Tuning a minibinder against an SCP2 domain-containing protein

The starting design was an 81-residue helical minibinder that rested mainly through its third and fourth helices on an SCP2 domain-containing protein from an Actinomycetes bacterium. All structures and outcomes here were computed, not measured, with each mutation's effect inferred from how a structure prediction model rated the interface.

Target sequence: MKLNTERLKEIMNADPEFALSSRMWDARLRYRLGDDSFLIVIRNGIVTDIVPAPGLFHEFTADIWAPDEVWSEILAAVPAPLFQDLFPAQFHHGLRITGDLESFYCYYAAVRRTTDLMRQVNNEASRAA

Starting binder sequence: MREFDYEKLKRALRELEEEFGDEDPEAAAVIRRIFEKRKDEKDLVDAVHDIIKEVTDEFADDPELEDEIIDRILRVFFGRH

Structure prediction before any mutation:
């Protein structure tokens, strides 16, 4: 599943809620949307880069994988129950989260906001129609 | 690896009930049952993982409440970074 990561970086860095919730957090979040992937690099509330198709040797804080069909449901404009967030998708739809879970839980407000902003990016194209 | 014990769990439960229980006493009762199953847990991350799993099971019909409960649980256990 393809996502406009340049737009995602732009809106994440313009979002006060993301800045507040990711304050003091240095993280590298690897998102795998089926076969497509990107790495969000966060330094103290700022997305410094979104690296497309990161290689095997790119370090990550957390890795979040799901098949295309699961991400399509999560990133729908109004997701169905159990697709509205990563945790219900993890426990009910096969989404996998690995890595430094303590860091992930500590800053989960930033992770949830990132999901919200990914949802915005995914649904901007439907408005153009 | 952070330690988890029943006294920390009881303190966390009281904090959740103070913030939450007057607004939704039925949800507070479900959360209490979920927490009480964990009285013998020793690992904080494992306990929180299992608590979140049961919250997603019990509150599947109310995604806003489910998400709010998960956020409060994570804040209580991990909110001092």
């Amino acid at each position: 599943m393809k996502l406009n990561t340049e737009r995602l970086k732009e809106i994440m860095n313009a979002d006060p809620e993301f800045a507040l919730s990711s304050r003091m957090w240095d993280a590298r979040l690897r998102y795998r949307l089926g076969d497509d992937s990107f790495l969000i690099v966060i330094r103290n509330g700022i997305v410094t880069d979104i690296v497309p198709a990161p290689g095997l040797f790119h370090e990550f804080t957390a890795d979040i994988w799901a098949p295309d069909e699961v991400w399509s449901e999560i990133l729908a404009a109004v997701p169905a129950p159990l697709f509205q967030d990563l945790f219900p998708a993890q426990f009910h739809h096969g989404l996998r989260i690995t890595g430094d879970l303590e860091s992930f839980y500590c800053y989960y407000a930033a992770v949830r906001r990132t999901t919200d902003l990914m949802r915005q990016v995914n649904n901007e194209a439907s408005r153009a129609a | 690896m952070r330690e988890f014990d029943y006294e920390k769990l009881k303190r966390a439960l009281r904090e959740l009930e103070e913030e939450f229980g007057d607004e939704d006493p039925e949800a507070a009762a479900v959360i209490r049952r979920i927490f009480e199953k964990r009285k013998d847990e020793k690992d904080l991350v494992d306990a929180v993982h299992d608590i979140i799993k049961e919250v997603t099971d019990e509150f599947a019909d109310d995604p806003e409440l489910e998400d709010e409960i998960i956020d409060r649980i994570l804040r209580v256990f991990f909110g001092r970074h």

The binder's V45, V48, I52, I70, L74 and F78 covered a largely hydrophobic patch formed by the target's F87, F91, L101, Y105, C106 and Y108. Around it, the binder's T56 and D57 hydrogen-bonded to the target's H92, while R2 formed a salt bridge with the target's E102, and D67 and D71 with its R112. Each mutant was built on the best design so far, the current lead, and compared with it. Mutations always refer to the binder.

What E66R+H81I did, basically, was reduce predicted binding. In helix 4, E66 had packed on the target's P88, whereas arginine hydrogen-bonded to the target's Q84 and P81 backbone. The binder's D67 and T56 lost their hydrogen bonds to Q84 and H92, so the new bonds may have come at the expense of existing ones. Position 81 made no steady contact either way.

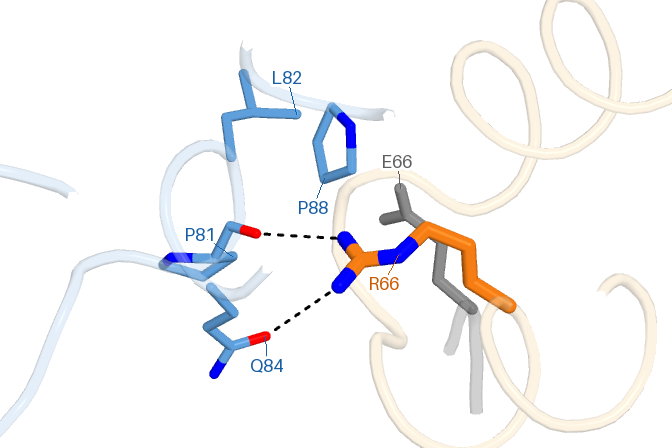
E66R near the target's P81, Q84 and P88, with the old side chain gray, the new one orange and target residues blue. These views use one predicted model apiece and draw its polar contacts as dashes; the text follows the consensus of the predictions, so the two can differ.

Against the current lead, R2Q+D67Y was predicted to be a far poorer binder. Glutamine in the N-terminal loop still touched the target's E102 but could not form a salt bridge. Tyrosine in helix 4 kept only packing on the target's R112, giving up D67's salt bridge and hydrogen bonds. Losing two charge pairs probably hurt, though their shares could not be separated.

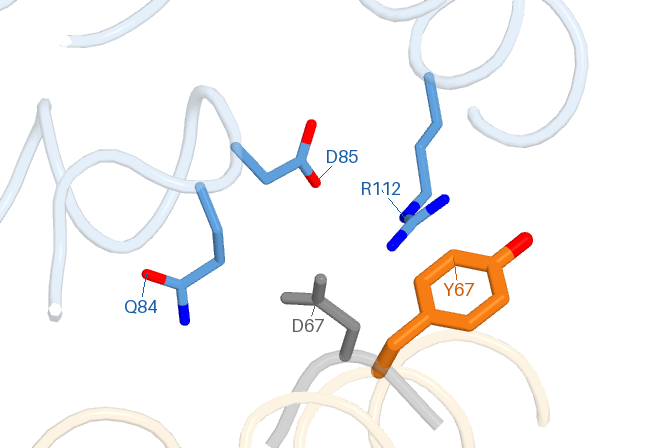
D67Y with the target's Q84, D85 and R112.

Next came D22E, which neither raised nor lowered the predicted affinity appreciably. This helix 1 position had no steady target contact with either acid.

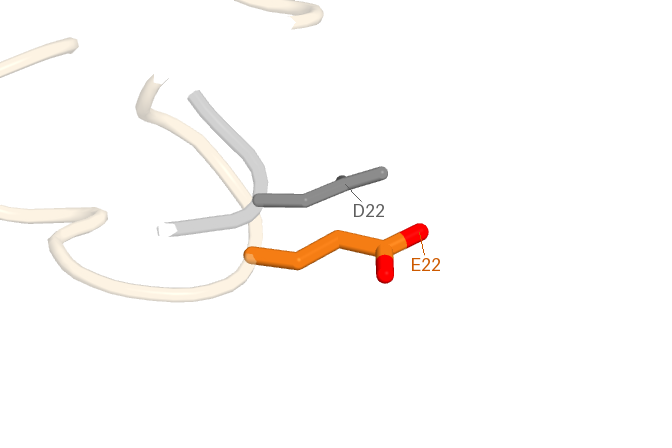
D22E, with the old binder laid onto the new pose and no target residue close enough to draw.

The M1S mutant showed better predicted binding and became the current lead. Methionine had made no steady contact, and the small, polar serine only grazed the target's E102. It may have suited that acidic neighbor better, but so faint a contact hardly explained the gain.

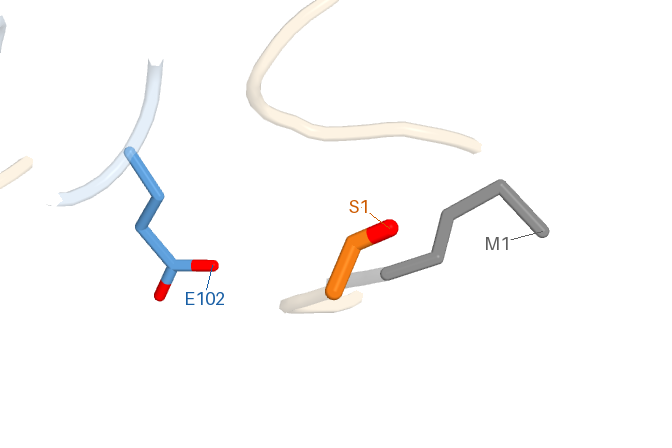
M1S with the target's E102.

E41Q left modelled binding essentially as it was. It removed a charge from a loop position that engaged the target neither before nor after.

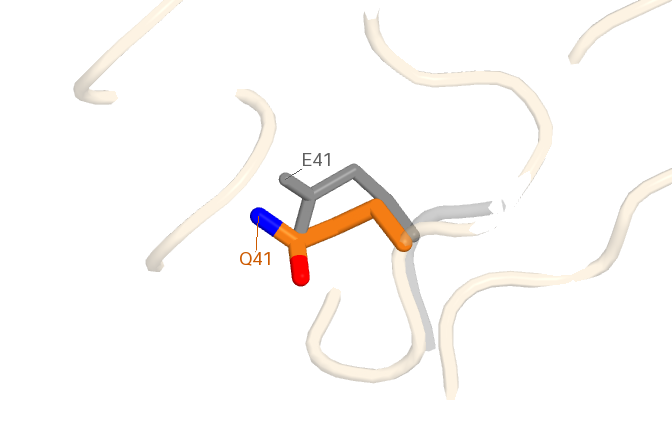
E41Q, with no target residue close enough to draw.

H49N+T56V, both in helix 3, was predicted to bind about as well as the current lead. Asparagine kept histidine's packing on the target's F91 and added a hydrogen bond to Y105. Valine, shaped like threonine but without the hydroxyl, lost the bond to the target's H92 and added F91 to its contacts with F87 and P88. Gains and losses may have cancelled.

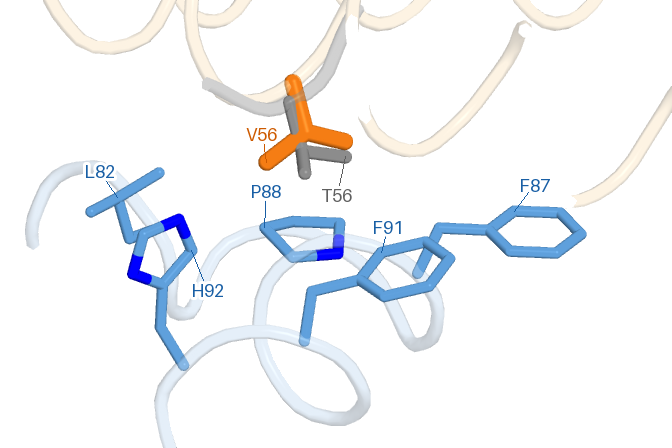
T56V with the target's F87, P88, F91 and H92.

With V45W+K53S, the computed affinity was lowered. In the current lead, V45 packed on the target's L101 and E102. Tryptophan also reached Y105, while serine kept lysine's contact with F91. Elsewhere in helix 3, however, V48 lost the target's Y105, H49 moved from F91 to Y105, and D57 lost its hydrogen bond to H92. The bulky ring may have displaced its neighbors, though K53S could have contributed.

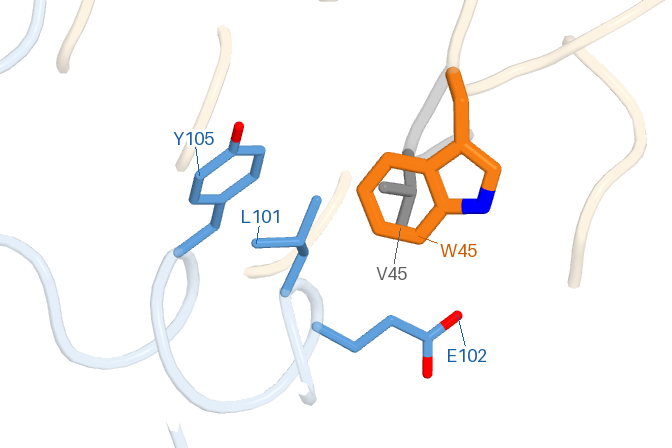
V45W with the target's L101, E102 and Y105.

The L13G+F77L mutant showed about the same predicted binding. Neither position, in helices 1 and 4 respectively, held a steady target contact, and new packing between the binder's R80 and the target's C106 brought no evident benefit. Glycine tends to destabilize helices, a cost that an interface prediction could miss.

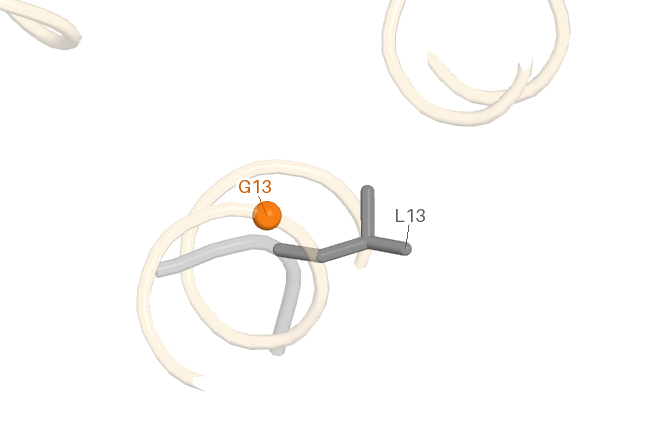
L13G, with no target residue close enough to draw.

What V45P+T56V did was cut predicted binding sharply. Proline gave up the target's L101 and E102 and only brushed Y105, while V56 again packed on F87, P88 and F91. Since T56V had been tolerated earlier, suspicion fell on the proline, which lacks the backbone NH and could have distorted helix 3.

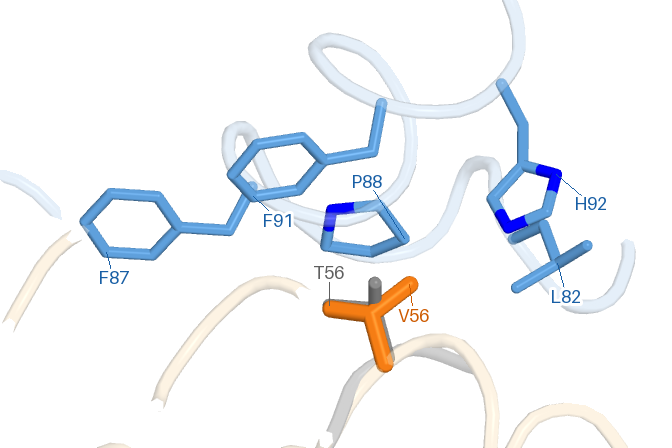
T56V with the target's L82, F87, P88, F91 and H92.

Against the current lead, L74Y was predicted to be a much poorer binder. Leucine had reached from helix 4 into the target's aromatic cluster of F87, Y105 and Y108. With tyrosine, the model could not place the binder confidently, so its contacts were uncertain. A larger, rigid ring with a hydroxyl probably did not fit this greasy spot.

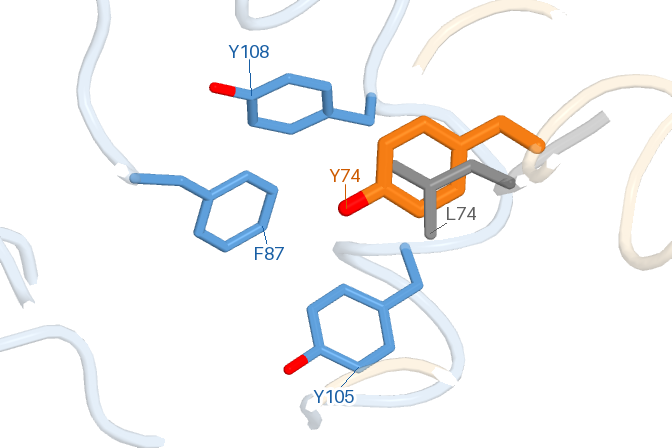
L74Y with the target's F87, Y105 and Y108.

One helical turn away came I70Y, and the expected affinity was greatly lowered. Tyrosine still packed on the target's F87, but the binder's T56 shifted from F87 to F91, and both T56 and D57 lost their hydrogen bonds to H92. The extra bulk seemed to push the neighboring helix out of position.

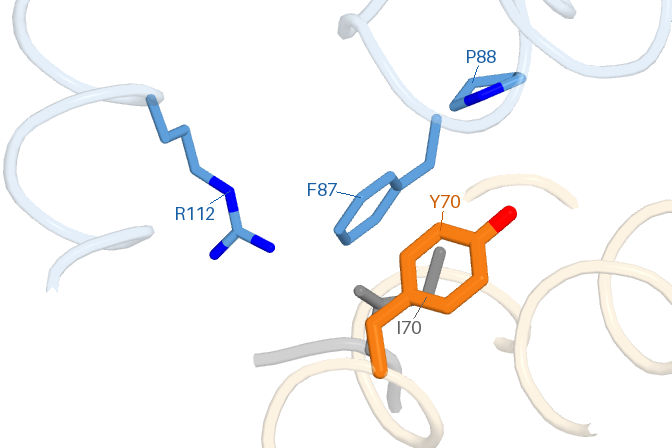
I70Y with the target's F87, P88 and R112.

The V45A+A60L mutant showed far poorer predicted binding. Alanine at 45 lost the target's L101 and E102, apparently too short to reach them. Leucine at 60, in the loop between helices 3 and 4, gained no partner beyond the target's L82. The binder's T56 also lost F87, and D67 its backbone hydrogen bond with R112. A gap at one site, crowding at the other, or both could have been responsible.

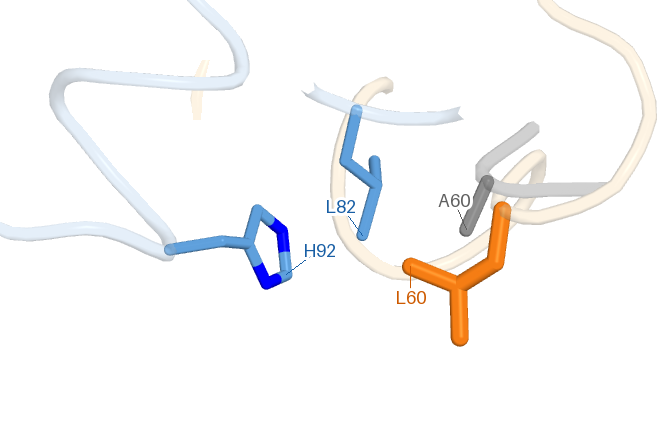
A60L with the target's L82 and H92.

R2Y reduced modelled binding. The salt bridge and packing with the target's E102 gave way to a backbone hydrogen bond, and some distant contacts shifted. Together with the earlier R2Q double mutant, this suggested that the positive charge mattered here.

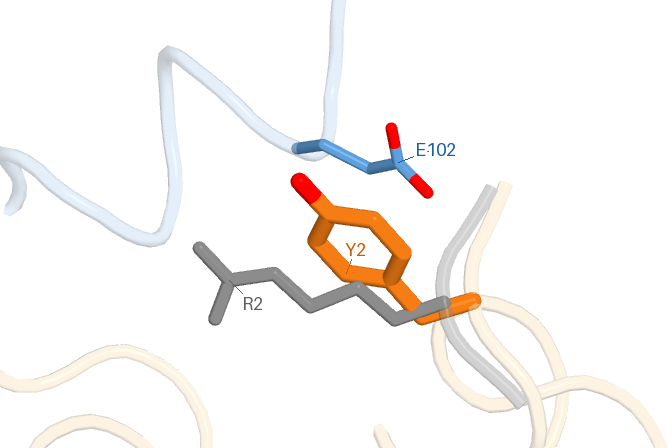
R2Y with the target's E102.

A60S was predicted to leave binding about level with the current lead. Serine, barely larger than alanine, kept the packing on the target's L82, so this loop site appeared to accept a small polar group.

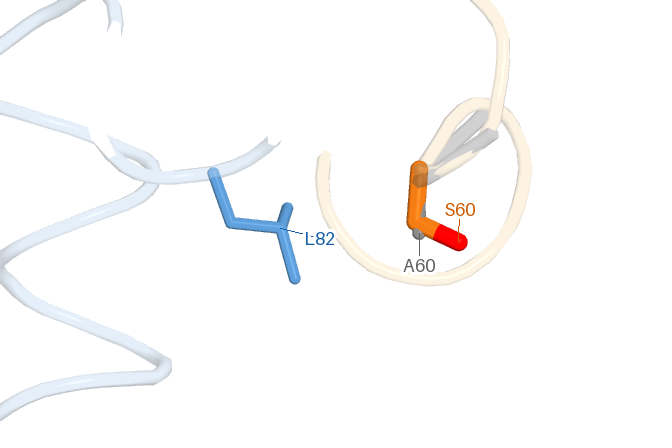
A60S with the target's L82.

For D57N, the computed affinity was neither clearly raised nor lowered. Asparagine in helix 3 preserved the hydrogen bond to the target's H92, suggesting that the negative charge was dispensable. The binder's D67 lost its backbone bond with R112 at no evident cost.

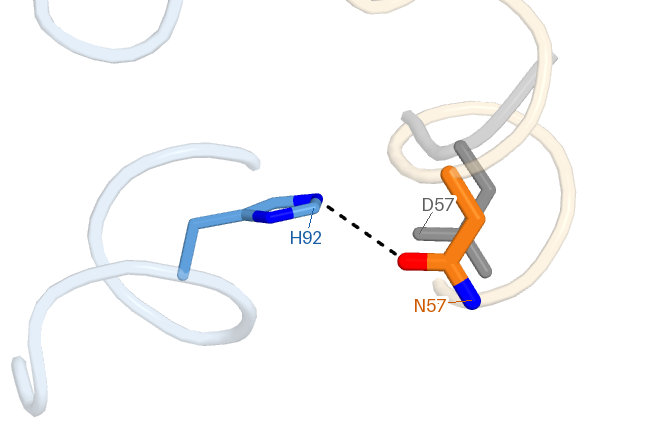
D57N with the target's H92.

The F4L+T56V mutant showed better predicted binding and became the current lead, retaining M1S. Loop position 4 had no steady contact with either side chain. V56 kept the packing on the target's F87 and P88 but lost the hydrogen bond to H92, and the binder's E66 left P88. A nonpolar side chain might suit those rings, but the contacts did not explain the gain, and neither mutation was tested alone.

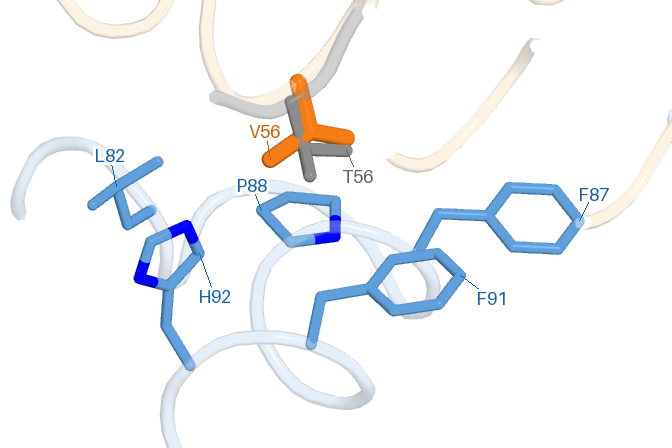
T56V with the target's L82, F87, P88, F91 and H92.

What V48M did was weaken predicted binding. Methionine in helix 3 packed on the target's Y105 just as valine had, and the binder's I52 gained a contact there too. The contacts gave no clear cause, although a long, flexible chain may have fitted less neatly.

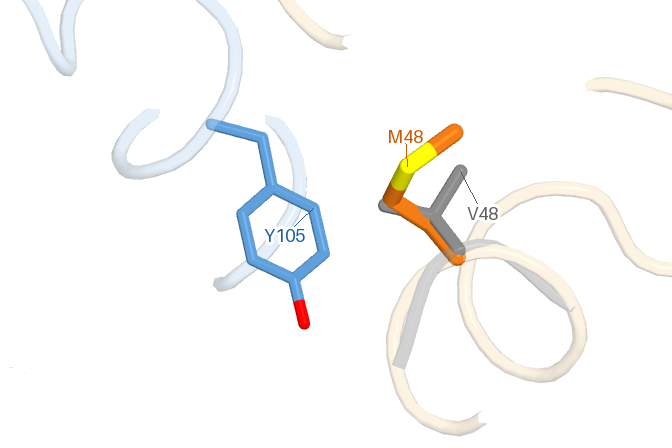
V48M with the target's Y105.

Against the current lead, V56I was predicted to be a poorer binder. Isoleucine added the target's F91 to its contacts with F87 and P88, but the binder's I52 lost F91. Valine had reached that ring in earlier mutants without displacing I52, so the extra carbon may have caused crowding.

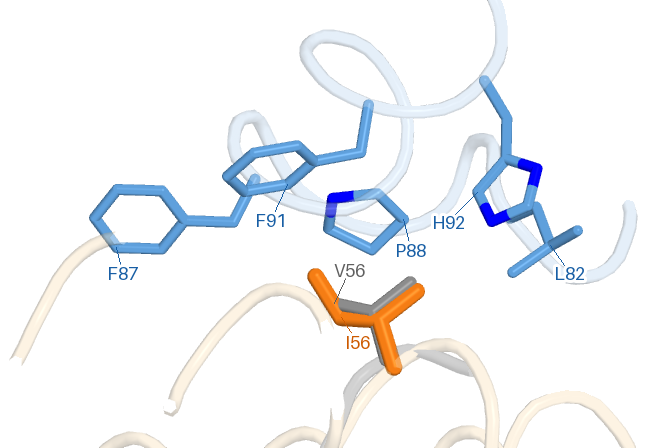
V56I with the target's F87, P88, F91 and H92.

With H49N+F77L, the expected affinity stayed about the same. Asparagine again packed on the target's F91, this time without a hydrogen bond to Y105, and position 77 still made no steady contact.

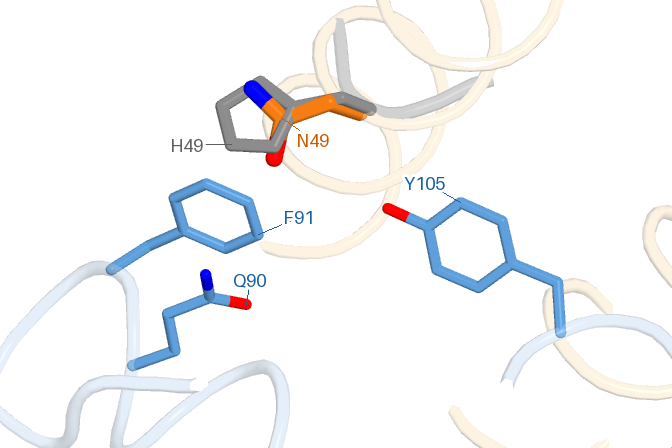
H49N with the target's Q90, F91 and Y105.

The best design overall was therefore M1S+F4L+T56V, which had a confidently modelled interface and was predicted to bind better than the start.

Final binder sequence: SRELDYEKLKRALRELEEEFGDEDPEAAAVIRRIFEKRKDEKDLVDAVHDIIKEVVDEFADDPELEDEIIDRILRVFFGRH

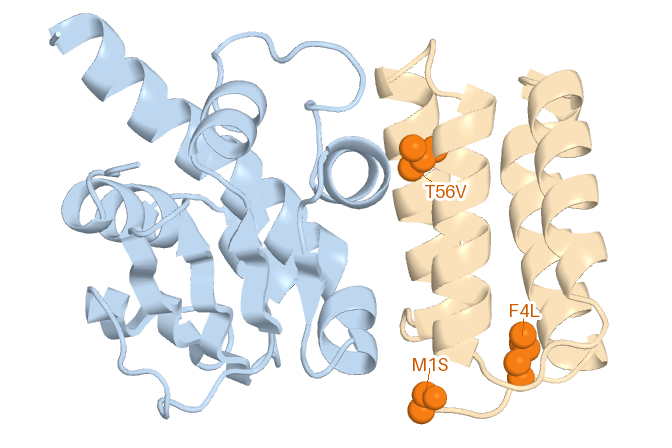
The final complex, with the target pale blue, the binder pale orange and the side chains that differ from the start as orange spheres.

For this target, the predictions favored compact hydrophobic side chains at the center of the interface: V45 against the target's L101, V48 against Y105, I70 against F87, and L74 among F87, Y105 and Y108. The binder's I52 and F78 completed that surface but were never varied. Position 56 accommodated threonine or valine, with valine in the best design alongside S1 and L4.

At the rim, the predictions favored keeping R2 opposite the target's E102 and the acidic pair D67 and D71 opposite R112, although D67 was never changed alone and D71 not at all. Asparagine was tolerated at 49 and 57, and serine at 60. The clearest things to avoid were tyrosine at 70 or 74, longer side chains at 48 or 56, and loss of the charge at 2. Every mutant that replaced V45 also fared worse, though each carried a second mutation.